The target is a putative pre-16S rRNA nuclease from Chloroflexota.

Target sequence: MSGRILAVDPGEKRIGLAISDETACIANPLGVVTHTARDADAQTVAQIAAENQAARIIVGQALDASGEVGPAARKAQRFADALRLHTDLPVELWDESGSTKAAQSARREMGVSRKKRSGHLDDLAAAIILQTYLDAKHD

Starting nanobody, numbered sequentially along the chain: QLQLVESGGGLVQAGGSLRLSCTASGSAFLMGWFRQGPGKEREFVAVIIKSGSFKYYVDSVKGRFTISRDNAKNTLYLQMNSLKSEDTAVYYCAADLNPYITDIEYWGKGTRVTVSS

All structures and binding effects described here are predicted by computation, and none has been measured.

## Candidate 1: I101F

The binder's I101, in the CDR3 loop, rests against L124, A125 and I128 on a target helix. Replacing it with phenylalanine is disfavored by the calculation, so the starting nanobody remains the parent sequence.

The ring only grazes target R117, L121 and L124, and the neighboring binder residue T102 loses its contact with L121. Both side chains are hydrophobic, so the likely problem is shape: a flat ring does not settle where branched isoleucine does.

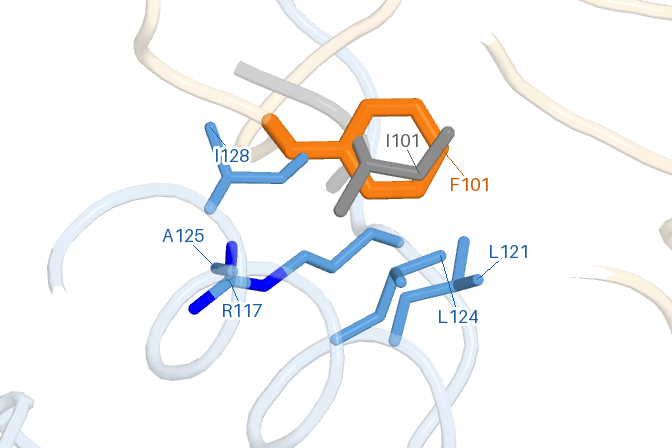
I101F beside target L121, L124, A125 and I128, with the old side chain in gray, the new one in orange and target residues in blue. Only one of the repeated predictions is pictured each time, with dashes for its possible hydrogen bonds; a bond that most other predictions lack is treated as absent in the text.

## Candidate 2: I104T

Farther along CDR3, this substitution puts a small, polar threonine in place of I104, which has no consistent contact with the target. The result is a large predicted loss.

The variant cannot be placed on the target with confidence, and direct contacts do not explain why. One possibility is that isoleucine supports the loop's shape from within the nanobody.

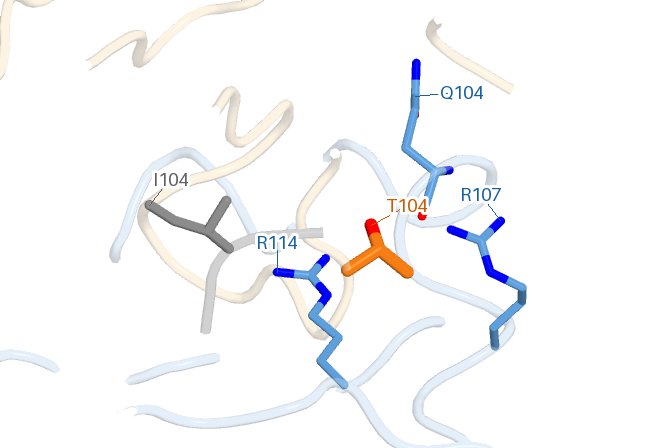
I104T laid onto the parent's pose, near target Q104, R107 and R114.

## Candidate 3: Y100H/T102N

Two CDR3 residues change together. Binder Y100 lies against target R114, while T102 touches target L121 and shares a backbone-to-backbone hydrogen bond with R117. Predicted binding is stronger, and this candidate becomes the parent sequence.

H100 only brushes target E96 and R107. N102 gives up the backbone bond but keeps L121 and forms a hydrogen bond with target D122, and binder I101 now reaches L121 too. An amide is a good partner for a carboxylate, which may account for the gain, although this comparison alone cannot divide the credit between the substitutions.

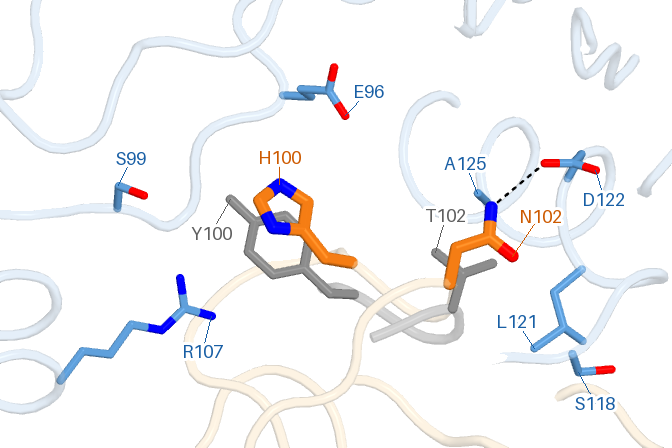
Y100H/T102N with target residues including E96, R107, L121 and D122.

## Candidate 4: D96N

Near the start of CDR3, binder D96 forms a salt bridge with target R107. Asparagine keeps roughly the same shape without the charge. The substitution is predicted to be harmless, but it offers no clear gain and is not carried forward.

N96 has no lasting contact with the target. Since the salt bridge disappears at no evident cost, it probably contributes little here, as is common for charge pairs that compete with water.

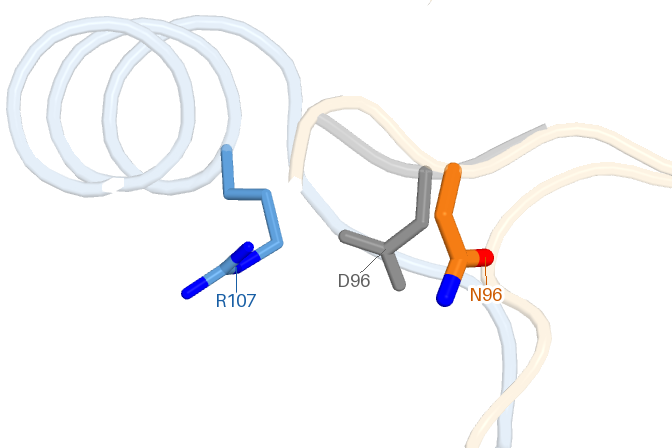
D96N next to target R107.

## Candidate 5: F54L

Leucine replaces F54 in CDR2, whose ring spans target A27, L124, A127, I128 and Q131. This is a predicted loss, and the parent sequence stays.

L54 still meets A127, I128 and Q131 but no longer reaches A27 or L124. Binder I49 and S53 pick up contacts with Q131, including a hydrogen bond from S53, without making up the difference. This largely nonpolar patch seems to need the breadth of the ring.

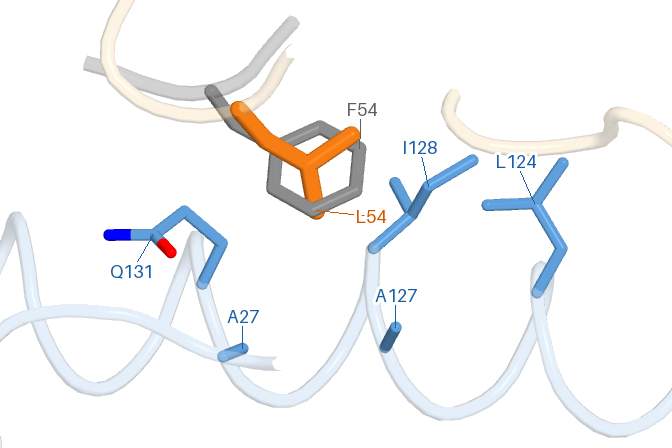
F54L among target A27, L124, A127, I128 and Q131.

## Candidate 6: S51G/F54E

Both substitutions fall in CDR2, where S51 donates a hydrogen bond to target D135 and F54 covers the patch around target A127 and I128. The calculation strongly disfavors the pair.

No reliable binding arrangement emerges. Glutamate would bring a charge onto a mostly hydrophobic surface, while glycine removes a hydroxyl and may loosen the loop. Either could do damage, and their effects cannot be separated here.

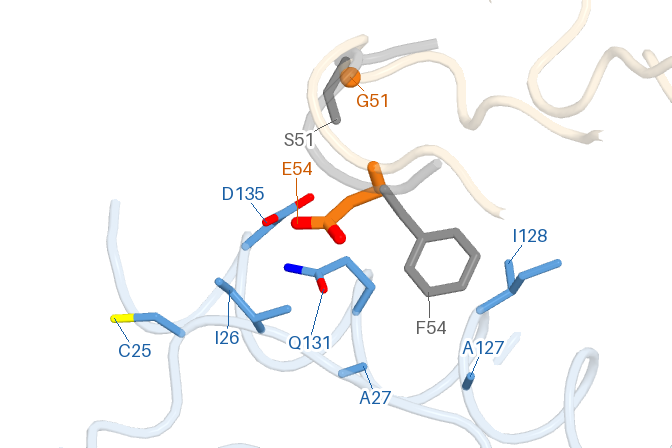
S51G/F54E laid onto the parent's pose, near target A27, A127, I128, Q131 and D135.

## Candidate 7: S53H/N102Y

Larger rings replace two small polar binder residues: S53 in CDR2, hydrogen-bonded to target D135, and N102 in CDR3, which touches target L121 and bonds to D122. Predicted binding is much weaker.

H53 keeps the D135 bond and touches target Q131. Y102 forms hydrogen bonds with target D9 and D122 and lies against R114, R117 and A125. These contacts look attractive and do not explain the result by themselves. However, the nanobody moves, position 102 leaves L121, and binder D96 loses its salt bridge, so making room for one or both rings may spoil the overall fit.

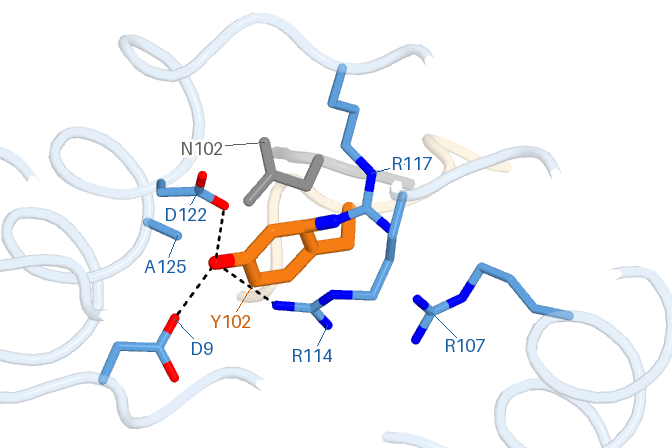
N102Y with the parent laid onto the new pose, near target D9, R114, R117, D122 and A125.

## Candidate 8: L30G/E105K

Binder L30, at the end of CDR1, makes only glancing contact with target I128. E105, late in CDR3, lies against target R107 and S113 and forms a salt bridge with the arginine. Changing them to glycine and lysine is predicted to be very harmful.

The calculation finds no convincing placement for this nanobody. Lysine would face a like charge, and glycine could remove support from CDR1, but neither substitution is tested alone.

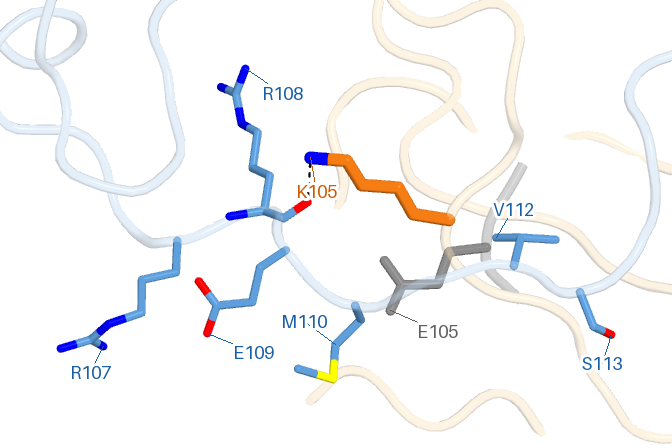
E105K near target R107, R108, E109 and S113.

## Candidate 9: E105Y

This time binder E105, with its salt bridge to target R107 and its contact with S113, changes alone to tyrosine. The calculation disfavors the substitution.

Y105 still leans on R107 but cannot form a salt bridge, and binder F54 loses touch with target A27. Together with the previous candidate, this suggests that a negative charge suits position 105, which faces an arginine-rich stretch of the target.

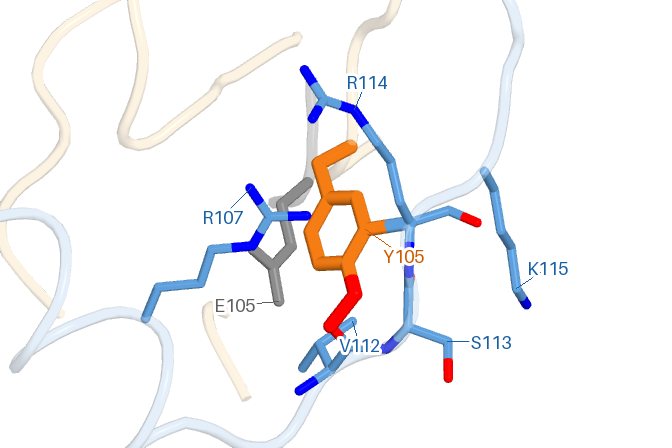
E105Y beside target R107, V112, S113, R114 and K115.

## Candidate 10: S53D/F54L

In CDR2, aspartate replaces S53, a hydrogen-bond partner of target D135, and leucine again replaces the F54 ring that links target A27 to the helix around I128. The predicted loss is large.

The binding geometry becomes too uncertain to assign contacts. F54L alone is less damaging, which points to S53D as an added burden in this combination. Repulsion between the new aspartate and target D135 is a plausible cause.

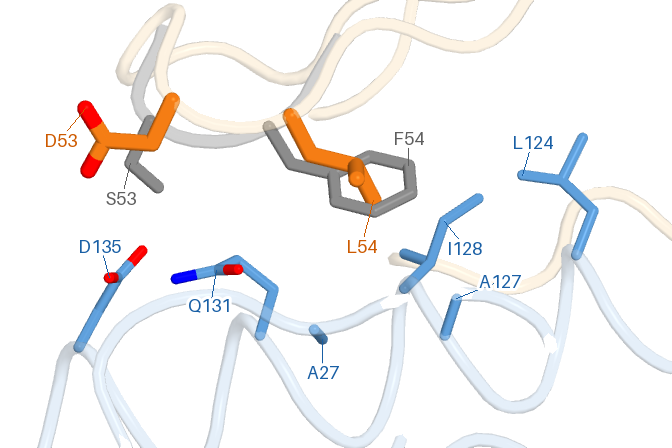
S53D/F54L with target A27, L124, I128, Q131 and D135.

## Candidate 11: N102T

Binder N102, which touches target L121 and bonds to D122, returns to the original threonine while H100 stays. Predicted binding is weaker, so asparagine is retained.

T102 keeps the L121 contact but lacks the bond to D122. The nanobody also moves, separating binder I101 from L121 and binder D96 from target R107. This reversal shows that the calculation prefers asparagine when H100 is present, probably because its amide reaches D122. It does not establish whether Y100H helps.

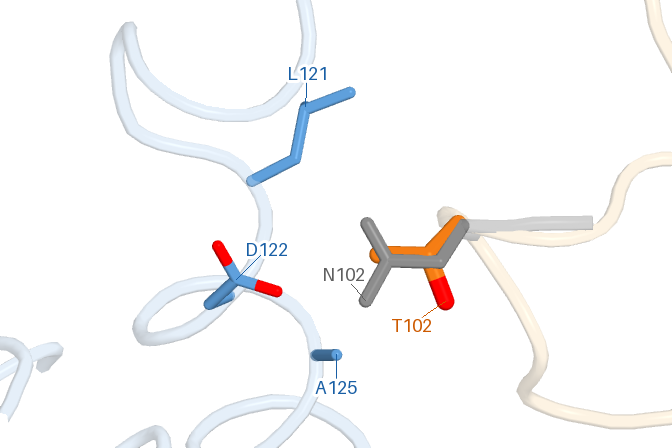
N102T with the parent laid onto the new pose, beside target L121, D122 and A125.

## Candidate 12: N98G

Glycine replaces the binder's N98, a CDR3 residue that only skims the target's G98 and R107. The substitution is favored by the calculation and joins the parent sequence.

The new glycine has no persistent target contact, but the nanobody settles differently and its H100 gains a hydrogen bond to target R107. The benefit therefore appears indirect. Glycine permits backbone angles that are difficult for other residues, which may let CDR3 take a better shape.

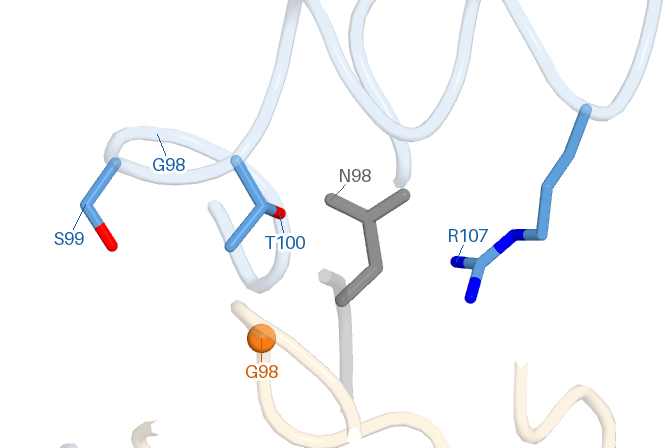
Binder N98G near target G98, S99, T100 and R107.

## Candidate 13: L97H

Next door in CDR3, histidine replaces L97, which lightly touches target T100 and A103. This brings a predicted gain, and the candidate becomes the parent sequence.

H97 makes only faint contact with S97 and G98 in a target loop. The nanobody repositions again, and the bond between binder H100 and target R107 disappears. The contacts offer no clear explanation, though a polar ring may suit this edge of the interface better than leucine.

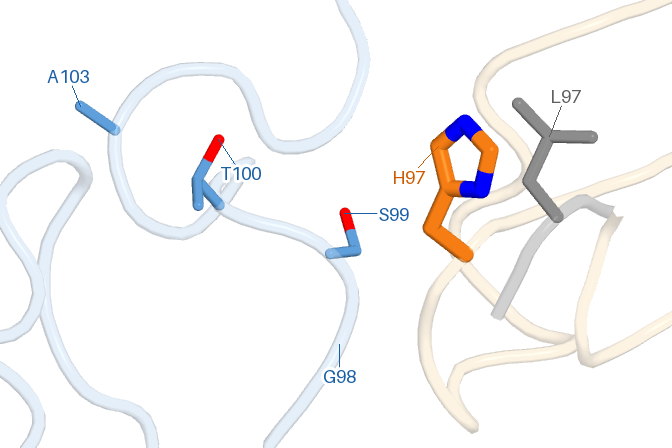
L97H near target G98, S99, T100 and A103.

## Candidate 14: N102R

A long, positively charged arginine takes the place of binder N102, which still touches target L121 and bonds to D122. The substitution is predicted to be harmful and is dropped.

R102 forms salt bridges with target D9 and D122 and contacts L121 and A125, while binder V47 gains target L124. Meanwhile, binder F29 loses target I128, and binder P99 loses both I128 and I129. The new charge pairs seem to come at the expense of hydrophobic packing elsewhere.

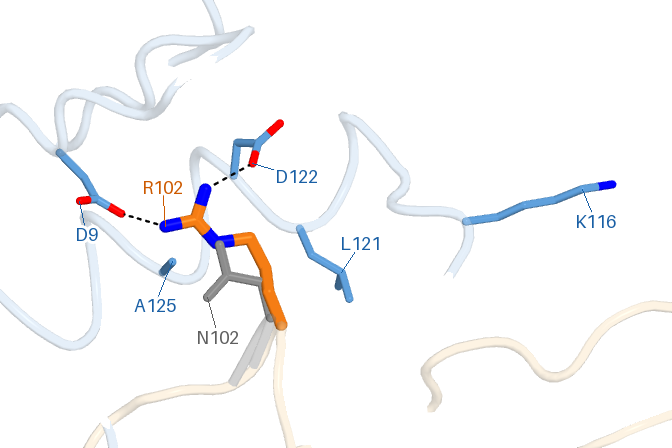
N102R among target D9, K116, L121, D122 and A125.

## Candidate 15: I101M

Binder I101 still sits against target L124, A125 and I128, and here it becomes the unbranched, more flexible methionine. Predicted binding is weaker than for the parent sequence.

M101 holds only L124. Binder H100 gains target A125, but binder L30 loses I128 and F54 loses target A27. As with phenylalanine, hydrophobicity alone appears insufficient without isoleucine's compact, branched shape.

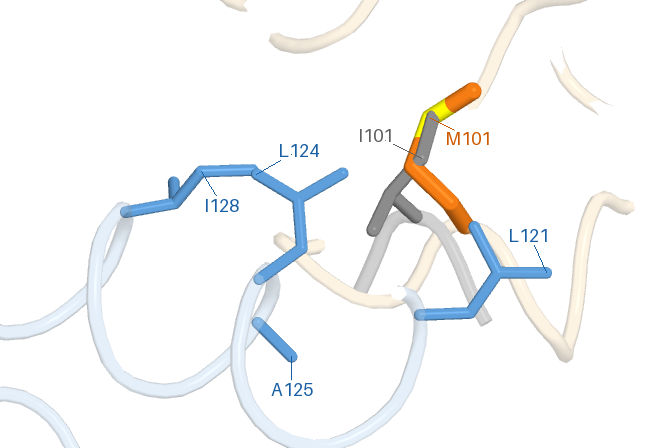
I101M against target L121, L124, A125 and I128.

## Candidate 16: I101W

Tryptophan, the largest side chain, now replaces the same isoleucine on target L124, A125 and I128. The calculation disfavors it by a wide margin.

W101 retains only L124, and the nanobody is displaced. New contacts appear, with binder V47 meeting target L124, H100 bonding to target E96 and D103 pairing with target R114, but they do not compensate. The ring is probably too bulky to sit closely against the helix.

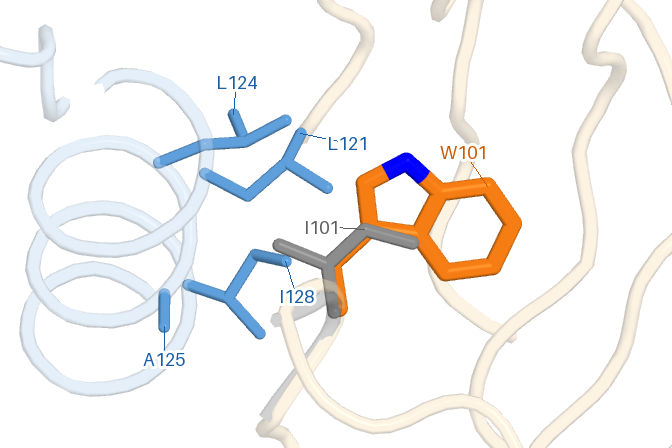
I101W beside target L121, L124, A125 and I128.

## Candidate 17: F54M

Methionine replaces binder F54, which continues to cover target A27, L124, A127, I128 and Q131. The outcome is a predicted loss, and phenylalanine stays.

M54 keeps A127, I128 and Q131 but misses A27 and L124, just as leucine does. Seeing the same gap with different nonaromatic side chains strengthens the inference that the ring's broad face matters.

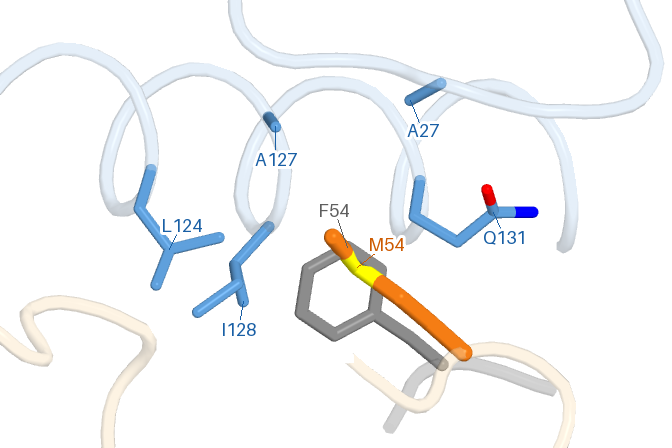
F54M among target A27, L124, A127, I128 and Q131.

## What the predictions favor

The best design is candidate 13, which carries L97H/N98G/Y100H/T102N. Its predicted binding is much stronger than that of the starting nanobody, and its interface is modelled with confidence.

Final sequence: QLQLVESGGGLVQAGGSLRLSCTASGSAFLMGWFRQGPGKEREFVAVIIKSGSFKYYVDSVKGRFTISRDNAKNTLYLQMNSLKSEDTAVYYCAADHGPHINDIEYWGKGTRVTVSS

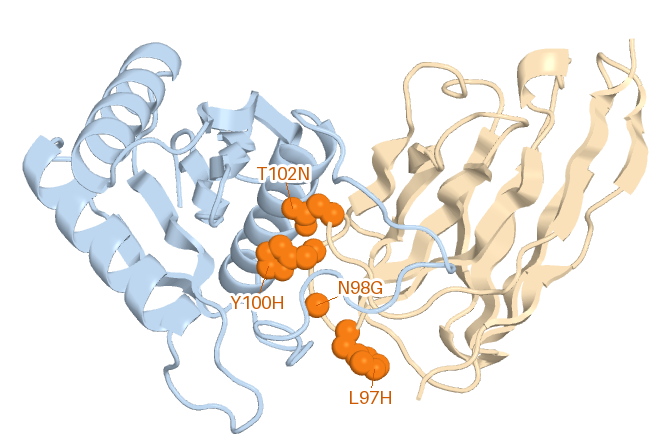
The whole final complex, with the target in pale blue, the binder in pale orange and side chains that differ from the start as orange spheres.

The predictions favor a close hydrophobic fit along the target helix from L121 to T132. Binder position 101 does best with branched isoleucine against target L124, A125 and I128, and position 54 with phenylalanine reaching from that helix to A27. Binder F29, L30, F44, I49, Y56 and P99 complete this surface, although none is tested alone.

Around this core, the favored polar contacts come from modest side chains: binder N102 bonds to target D122, and S53 to target D135. Glutamate is preferred at binder position 105, where it pairs with target R108 in the final model and with R107 in earlier ones. Binder D96 ends up paired with target K101, though its charge appears dispensable in the earlier pose. Histidine at 97, glycine at 98 and isoleucine at 104 are favored despite little direct contact when tested, possibly through their effects on the shape of CDR3.

The predictions argue against aromatic rings or methionine at 101, leucine or methionine at 54, threonine or arginine at 102, threonine at 104, and loss of the acid at 105. Acids at 53 or 54 and tyrosine at 102 also look risky, although that evidence comes from paired substitutions. On this target, added hydrogen bonds and salt bridges are not predicted to make up for a poorer fit against the helix.